# Minibinder design against a Streptomyces DUF6193 protein

The target was a DUF6193 family natural product biosynthesis protein from Streptomyces.

Target sequence: MAEKWSRYLIPGPYEDLEMLHAAHAEPRLRALFPFTSHGALMFSRCTGFPFSQDISAIHPLGDPRYGVHHRGEPFSREPDYTAEEAAAVVVARMSETWGPAAAGTQHDLRDREDQ

Starting minibinder sequence: PRYKVDAYQINYSPYATEEDRKRAEEIAEKLYENGIERIYELVGSDGIPYINDNGLLVAYVPDKFEIMLALVEV

Predicted starting complex, target first:
């Protein structure tokens, strides 16, 4: 996990470091496995593929504004947030029982939770 | 060497239409069933297959969808 975050936090081709730094500043998000899609920052509760997608994503709306989008919901440009607010909103929506990302896939997470 | 798709996951852009979603699912199923030989044909001229930082093959169509594919050699 620290290695995955280090790849994103290095200056390079990923254009939205403000979003990445804001998410990394949240202890509960820093403990998850980050990945990106269509410019959105996503978080997996597992480190293997297929990833879990049960955590809201942070997406840019135009500098310096960000949205929070949950899988299966219609896309909306409102409400909009600063990067720090968006990260806090994602954390606030997470189950209190969700800890650091675990080894394995989303299917392995599902199996453990069903026990 | 030939590859087959072990698992896939689709992510949609915020701008994806229902038609885009159906197209992504059809492409993913064809890649899963038939392997990756026709990936460039399936994504079309607007698609850009690449290997991402997690070592996954991605069938990327900008502003529409991504299909992440875990491969195994056969």
């Amino acid at each position: 996990m620290a290695e995955k975050w280090s790849r994103y936090l290095i200056p390079g081709p990923y254009e939205d470091l403000e979003m990445l730094h804001a998410a990394h500043a949240e202890p509960r998000l820093r403990a998850l496995f980050p990945f990106t899609s269509h410019g959105a920052l996503m978080f997996s509760r597992c480190t293997g593929f297929p990833f879990s997608q049960d955590i809201s994503a942070i997406h840019p709306l135009g500098d310096p504004r960000y949205g929070v989008h949950h899988r299966g919901e219609p896309f909306s440009r409102e409400p909009d947030y600063t990067a720090e607010e968006a990260a806090a909103v994602v954390v606030a929506r997470m189950s209190e029982t969700w800890g650091p990302a675990a080894a394995g896939t989303q299917h392995d997470l599902r199996d453990r939770e069903d026990q | 060497p030939r590859y087959k798709v072990d698992a896939y996951q689709i992510n949609y852009s915020p701008y994806a239409t229902e038609e885009d979603r159906k197209r992504a699912e059809e492409i993913a199923e064809k890649l899963y069933e038939n392997g990756i030989e026709r990936i460039y044909e399936l994504v079309g001229s607007d698609g850009i297959p690449y290997i991402n930082d997690n070592g996954l093959l991605v069938a990327y169509v900008p502003d529409k969808f991504e299909i992440m594919l875990a491969l195994v050699e056969v």

All structures, and all gains, losses and ties described here, were computed rather than measured.

## Design 1: E66Y

With E66Y, recognition of the target was predicted to deteriorate. Glu66, on the binder's fourth strand, had lain against target Ser37 and His38, hydrogen bonding to the serine and making a backbone hydrogen bond with the histidine. The tyrosine variant could not be placed reliably on the target. A bulky phenol was probably a poor substitute for a carboxylate that could accept a hydrogen bond from Ser37. The starting sequence remained the working design.

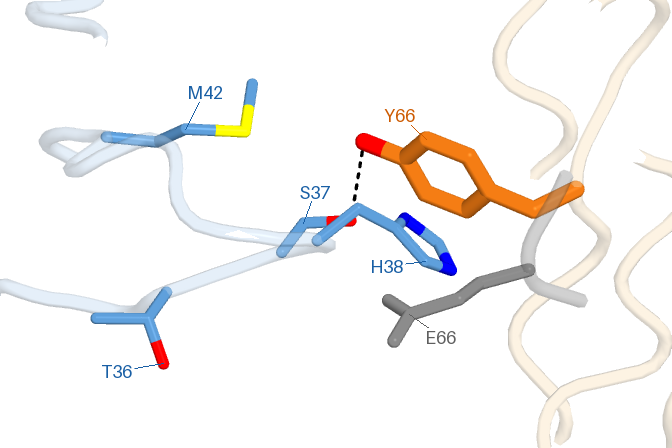
E66Y beside target Thr36, Ser37, His38 and Met42, with the old side chain gray, the new one orange and target residues blue. Dashes in these pictures mark polar contacts in a single prediction; the discussion ignores those that don't recur across predictions.

## Design 2: I51V

The I51V variant, modelled with the target, seemed no different as a binder. Neither isoleucine nor the shorter valine made lasting contact with the target from this second-strand position. A backbone hydrogen bond appeared between binder Ile10 and target Arg71, without evident benefit, and the replacement was not kept.

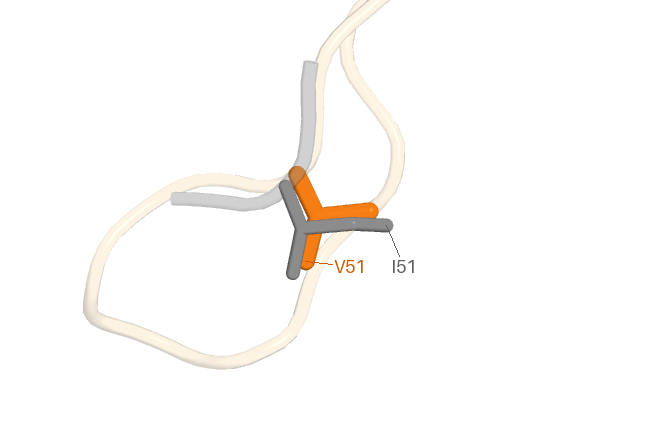
I51V, with no target residue near enough to be drawn.

## Design 3: Q9M + N11S + E66D + A70V

As for Q9M + N11S + E66D + A70V, the binder ended up with weaker predicted binding. On its first strand, Met9 spread across target Phe35, Phe49, Pro50, Phe51 and Gln53, but lacked the glutamine's hydrogen bond to the Phe51 backbone. Ser11 hydrogen bonded to target Ser37, giving up the asparagine's bonds to His38 and Gln53. Asp66 kept the glutamate's hydrogen bonds, and Val70 stayed against target Phe49.

Nearby, binder Ile10 and Tyr12 gained contacts, while Ala7 and Leu56 lost touch with target Pro50 and Phe51, respectively. Wider hydrophobic coverage may not have repaid the lost polar bonds, though no single replacement could be blamed. All were dropped.

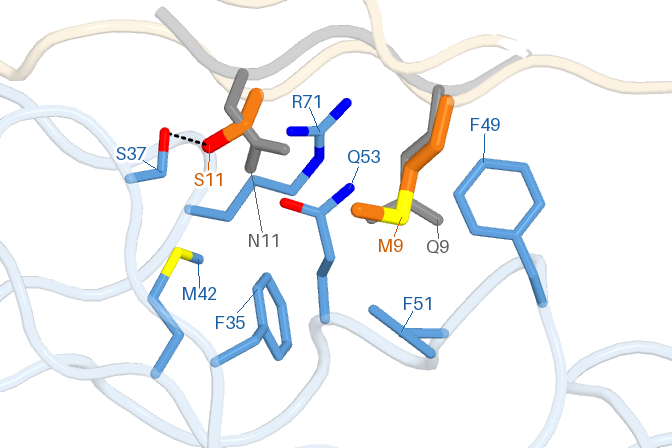
Q9M + N11S among target Phe35, Ser37, Met42, Phe49, Phe51, Gln53 and Arg71.

## Design 4: R21I + N54D + L56I + A70K

When R21I + N54D + L56I + A70K was made, the binder was predicted to bind about equally well. In a binder loop, Asp54 turned the asparagine's hydrogen bond with target Lys4 into salt bridges with Lys4 and Arg7. Ile56, on the third strand, covered target Phe49 and Phe51 as leucine had. Lys70 rested on Phe49, presumably through its hydrocarbon stem, and helix position 21 stayed clear of the target. The added charge pairing brought the set no net advantage, and the working design stood.

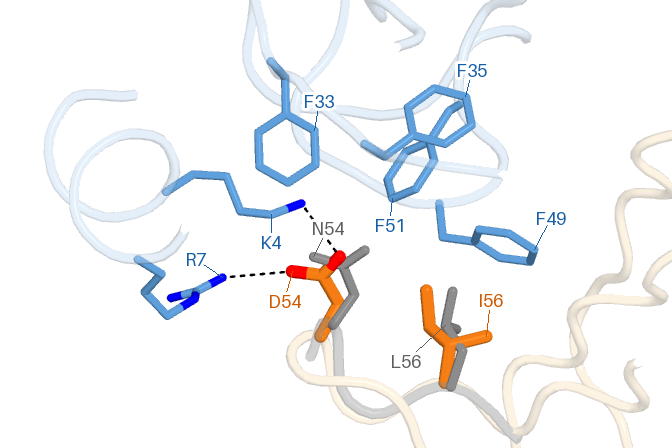
N54D + L56I near target Lys4, Arg7, Phe33, Phe35, Phe49 and Phe51.

## Design 5: Y8F + Y12D + E66K + L69I

Y8F + Y12D + E66K + L69I was expected to lower affinity sharply. No dependable model of the complex emerged, and the set was discarded. Binder Tyr8 and Leu69 had only grazed target Phe49, and Tyr12 had only grazed His38. Glu66 had been the substantial contact, so swapping its hydrogen-bond acceptor for a positive amine beside target Ser37 was a plausible cause. Effects of the other replacements on the binder's sheet could not be excluded.

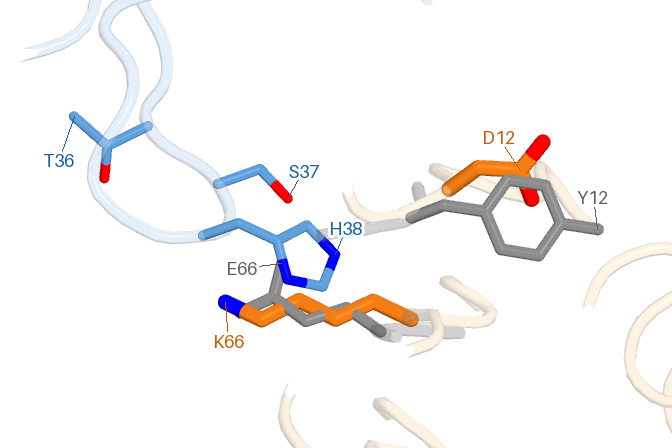
E66K + Y12D with target Thr36, Ser37 and His38.

## Design 6: A7S + L56V + K64F + E66A

With A7S + L56V + K64F + E66A, predicted recognition deteriorated severely, leaving the binding geometry uncertain. Binder Ala7 had sat against target Phe49 and Pro50, Leu56 against Phe49 and Phe51, and Lys64 at the fringe of His38. The set made one hydrophobic contact more polar, shortened another and removed the carboxylate that bonded to target Ser37. Any of these might have mattered, and nothing was carried forward.

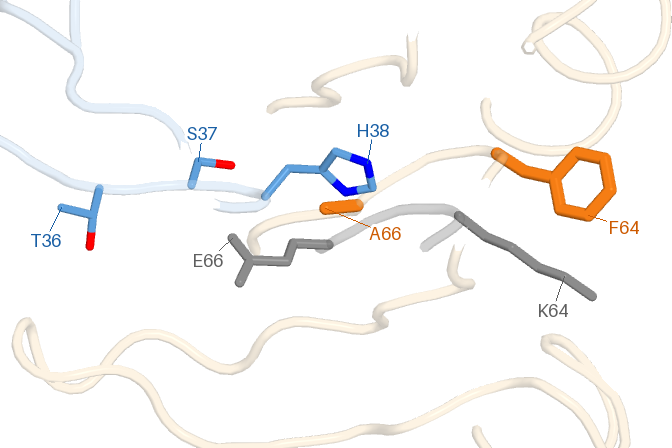
E66A + K64F with target Thr36, Ser37 and His38.

## Design 7: I10E

Modelled in the complex, the I10E variant appeared to bind much as before. Both side chains merely brushed target Gln53 and Arg71, and the glutamate formed no salt bridge with the arginine. Neighbouring binder Asn11 lost its backbone hydrogen bond to target His38 at no clear cost. Ile10 was retained.

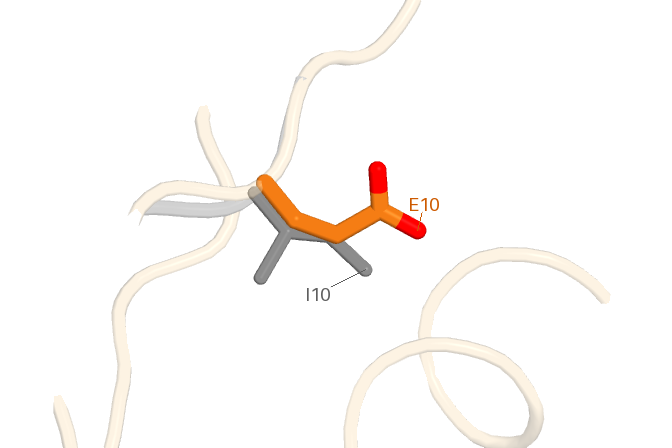
I10E, with no target residue within drawing range.

## Design 8: N11Y

As for N11Y, the binder ended up with far better predicted binding. Asn11 had touched target Ser37 and hydrogen bonded to Gln53. Tyrosine gave up that bond but reached target Phe35 and Met42, while keeping the Ser37 contact and a backbone hydrogen bond with His38. Binder Gln9 also settled against target Pro50, and Met68 against Phe35.

The ring probably covered a hydrophobic surface that neither asparagine nor the serine of design 3 could reach. This became the working design.

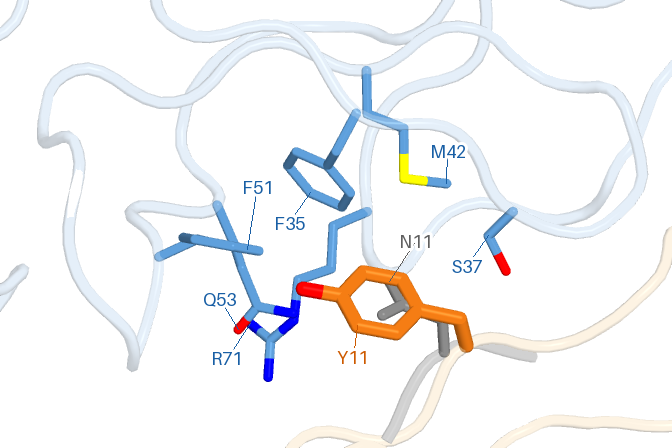
N11Y among target Phe35, Ser37, Met42, Phe51, Gln53 and Arg71.

## Design 9: M68Y

When M68Y was made, the binder was predicted to bind far worse, and no trustworthy arrangement of the complex was found. Met68, on the fourth strand, had fitted against target Phe35 and Phe49. A flexible methionine can adapt to neighbouring rings, whereas a rigid tyrosine may not have fitted with the rest of the binder as it then stood. Met68 stayed in the working design.

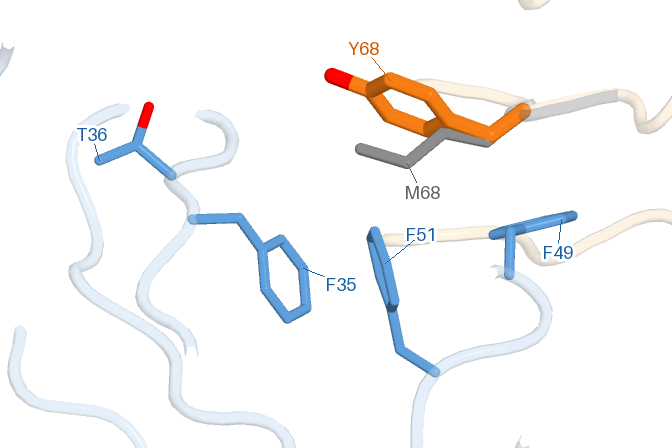
M68Y laid onto the earlier design's pose, with target Phe35, Thr36, Phe49 and Phe51.

## Design 10: A70I

A70I was expected to reduce affinity greatly, and the variant had no well-defined position on the target. Binder Ala70 had met target Phe49 with just a methyl group. Size alone was an incomplete explanation, since lysine had been tolerated in design 4. Branching close to the backbone may have been awkward here, although valine had kept the Phe49 contact in design 3. The alanine was kept.

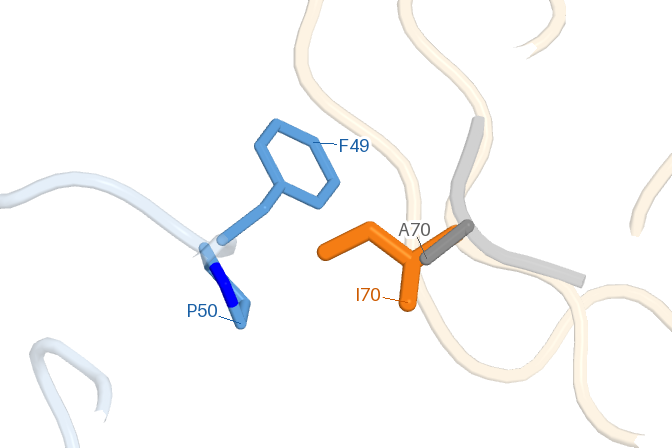
A70I laid onto the earlier design's pose, with target Phe49 and Pro50.

## Design 11: M68F

With M68F, recognition was predicted to fall steeply. Once more the model could not settle on a complex after the methionine against target Phe35 and Phe49 was replaced. Phenylalanine lacks tyrosine's hydroxyl, so that group was unlikely to be the sole trouble in design 9. Fitting a ring into this particular binder seemed the shared difficulty, and the working design was unchanged.

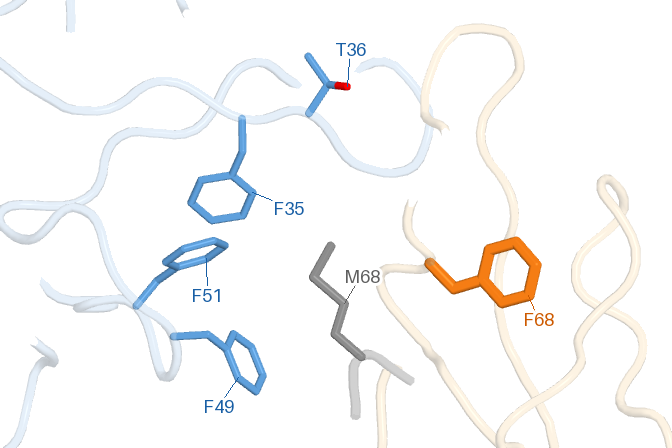
M68F laid onto the earlier design's pose, with target Phe35, Thr36, Phe49 and Phe51.

## Design 12: Q9I

The modelled Q9I variant seemed a much weaker binder, with no reliable placement on the target. Binder Gln9 had lain along target Phe49, Pro50 and Gln53, hydrogen bonding to Gln53 and the Phe51 backbone. Isoleucine, like the methionine of design 3, had no amide for such bonds. The site apparently called for a polar tip despite its aromatic surroundings, and Gln9 stayed.

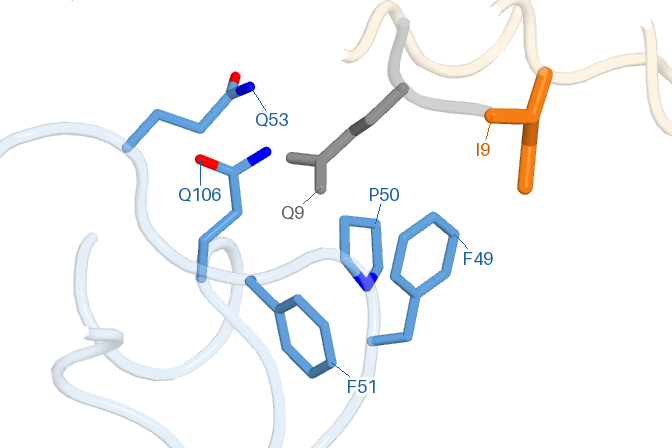
Q9I laid onto the earlier design's pose, with target Phe49, Pro50, Phe51, Gln53 and Gln106.

## Design 13: V43L

As for V43L, the binder ended up binding better in the prediction. Position 43, in its second helix, had no persistent target contact with either side chain, and the only interface change was that binder Tyr60 came off target His38. The contacts did not explain the gain. Leucine favours helices more than valine does and may have steadied the fold. This became the working design.

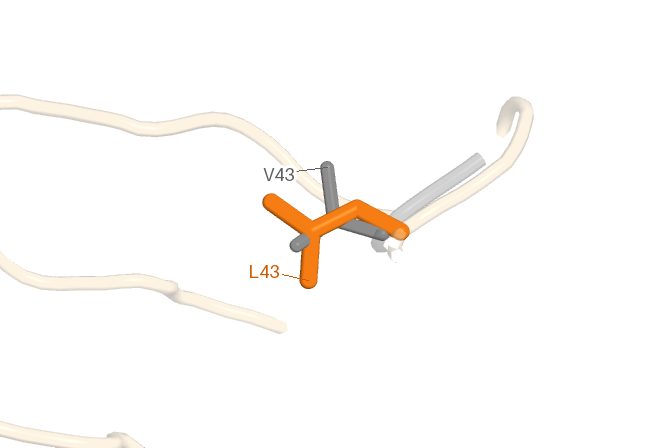
V43L, with no target residue close enough to be shown.

## Design 14: N54D

When N54D was made alone, the binder was predicted to bind about as well as before. The hydrogen bond to target Lys4 became a salt bridge, and a contact with target Phe33 persisted. As in design 4, the charge brought no evident gain, perhaps because the cost of drawing it out of water offset the attraction. Asn54 was retained.

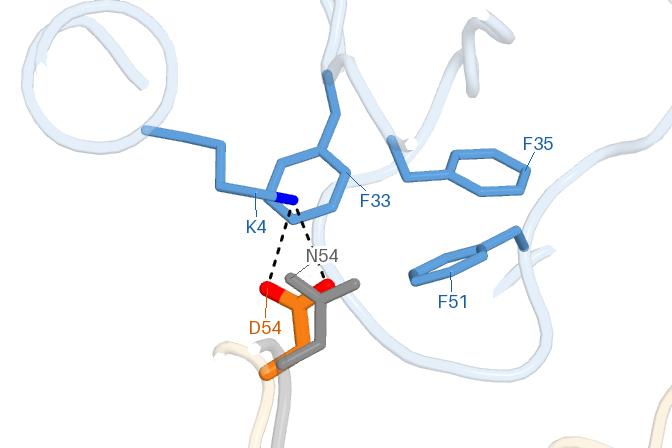
N54D near target Lys4, Phe33, Phe35 and Phe51.

## Design 15: V58S + V61N + K64Y + M68Y

V58S + V61N + K64Y + M68Y was expected to raise affinity. Tyr68 kept the methionine's contacts with target Phe35 and Phe49, added Phe51 and hydrogen bonded to the Thr36 backbone. On the third strand, Asn61 made a backbone hydrogen bond with target His38, which valine had only skimmed. Ser58 remained off the interface, and Tyr64, like the lysine before it, scarcely met His38.

The surrounding contacts shifted too. Binder Pro62 gained a backbone hydrogen bond with His38 and Tyr60 returned to it, while Tyr11 and Glu66 lost their backbone bonds to that residue. Binder Asn54 took over from Leu56 against target Phe51.

M68Y alone had fared badly in design 9, so its accommodation here probably depended on the accompanying replacements, on Leu43, or on both. No one replacement could take the credit, and all four entered the working design.

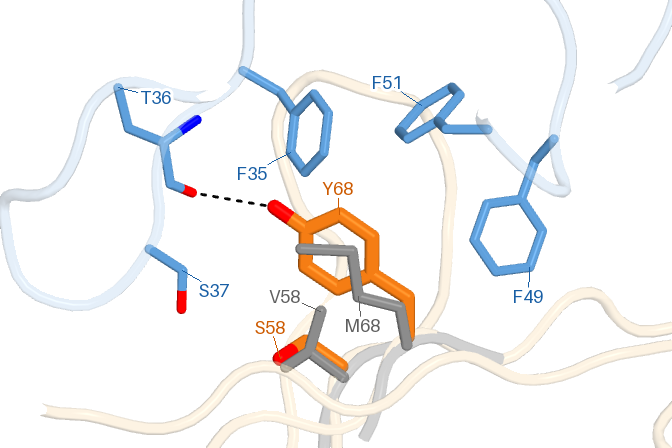
M68Y + V58S with target Phe35, Thr36, Ser37, Phe49 and Phe51.

## Design 16: I10V + Y12I + R21K + N61R

With I10V + Y12I + R21K + N61R, recognition was predicted to decline. Binder positions 10 and 21 lost their faint contacts with target Gln53 and Phe75, respectively, and Ile12 only brushed His38 and Phe75. Arg61 lacked the asparagine's backbone hydrogen bond with target His38, and the one from binder Pro62 also vanished, while Ala7 regained target Phe49. A looser hold on His38 was the likeliest explanation, though it was not isolated. The set was dropped.

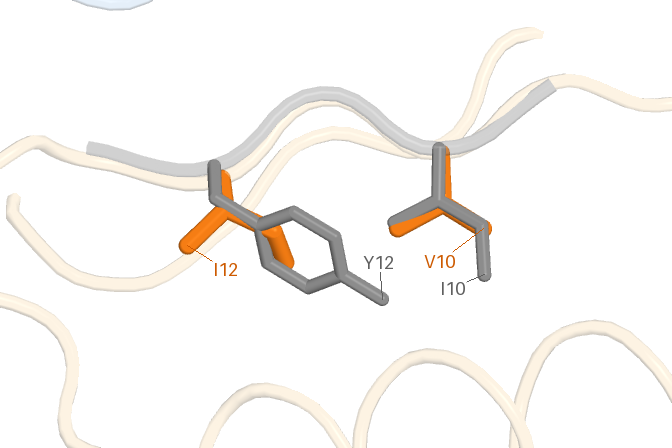
Y12I + I10V, with no target residue near enough to appear.

## Design 17: S13T + Y60W + E66K + A70F

The S13T + Y60W + E66K + A70F variant seemed a far weaker binder in the modelling, which yielded no credible complex. Binder Ser13 and Tyr60 had both rested on target His38, Glu66 had bonded to Ser37, and Ala70 had touched Phe49. Enlarging three contact residues while reversing the charge of the other may have disrupted both regions. None of the replacements was kept.

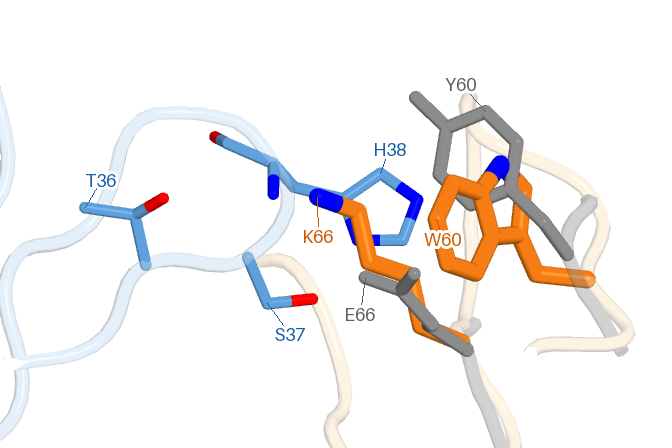
Y60W + E66K laid onto the earlier design's pose, with target Thr36, Ser37 and His38.

## Final design and what the predictions favoured

Design 15 was the best overall, carrying N11Y + V43L + V58S + V61N + K64Y + M68Y. It was predicted to bind far better than the starting design, with a confidently modelled interface.

Final sequence: PRYKVDAYQIYYSPYATEEDRKRAEEIAEKLYENGIERIYELLGSDGIPYINDNGLLSAYNPDYFEIYLALVEV

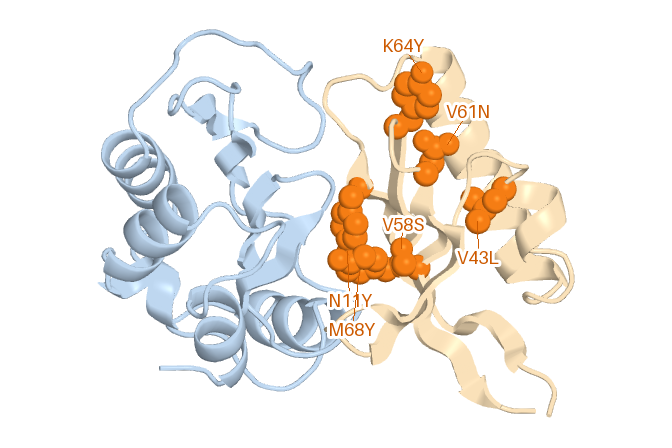
The final complex, with the target pale blue, the binder pale orange and side chains that differ from the start as orange spheres.

The predictions favoured a binder that covered the target's Phe35, Phe49 and Phe51 while satisfying the polar groups beside them. The clearest gain came from tyrosine at binder position 11, reaching target Phe35 and Met42. Position 9 suited glutamine, which both packed and bonded to the target's Phe51 backbone. Position 68 took methionine, or tyrosine once other positions had changed. Binder Ala7, Leu56 and Ala70 completed the cover of target Phe49 and Pro50.

Along the target's Ser37 and His38, the models favoured binder Glu66 as a hydrogen-bond acceptor, Ser13 and Tyr60 for packing, and backbone hydrogen bonds involving Asn61 and Pro62. At the margins, binder Pro14 rested on target Phe75, Asp53 bonded to Arg7, and either asparagine or aspartate served at position 54, beside Lys4. Leucine at binder position 43 helped from outside the interface.

The predictions argued against a hydrophobic residue at binder position 9, isoleucine at 70, and a ring introduced alone at 68. Every design that replaced Glu66 also fared worse, although only tyrosine was tested there by itself.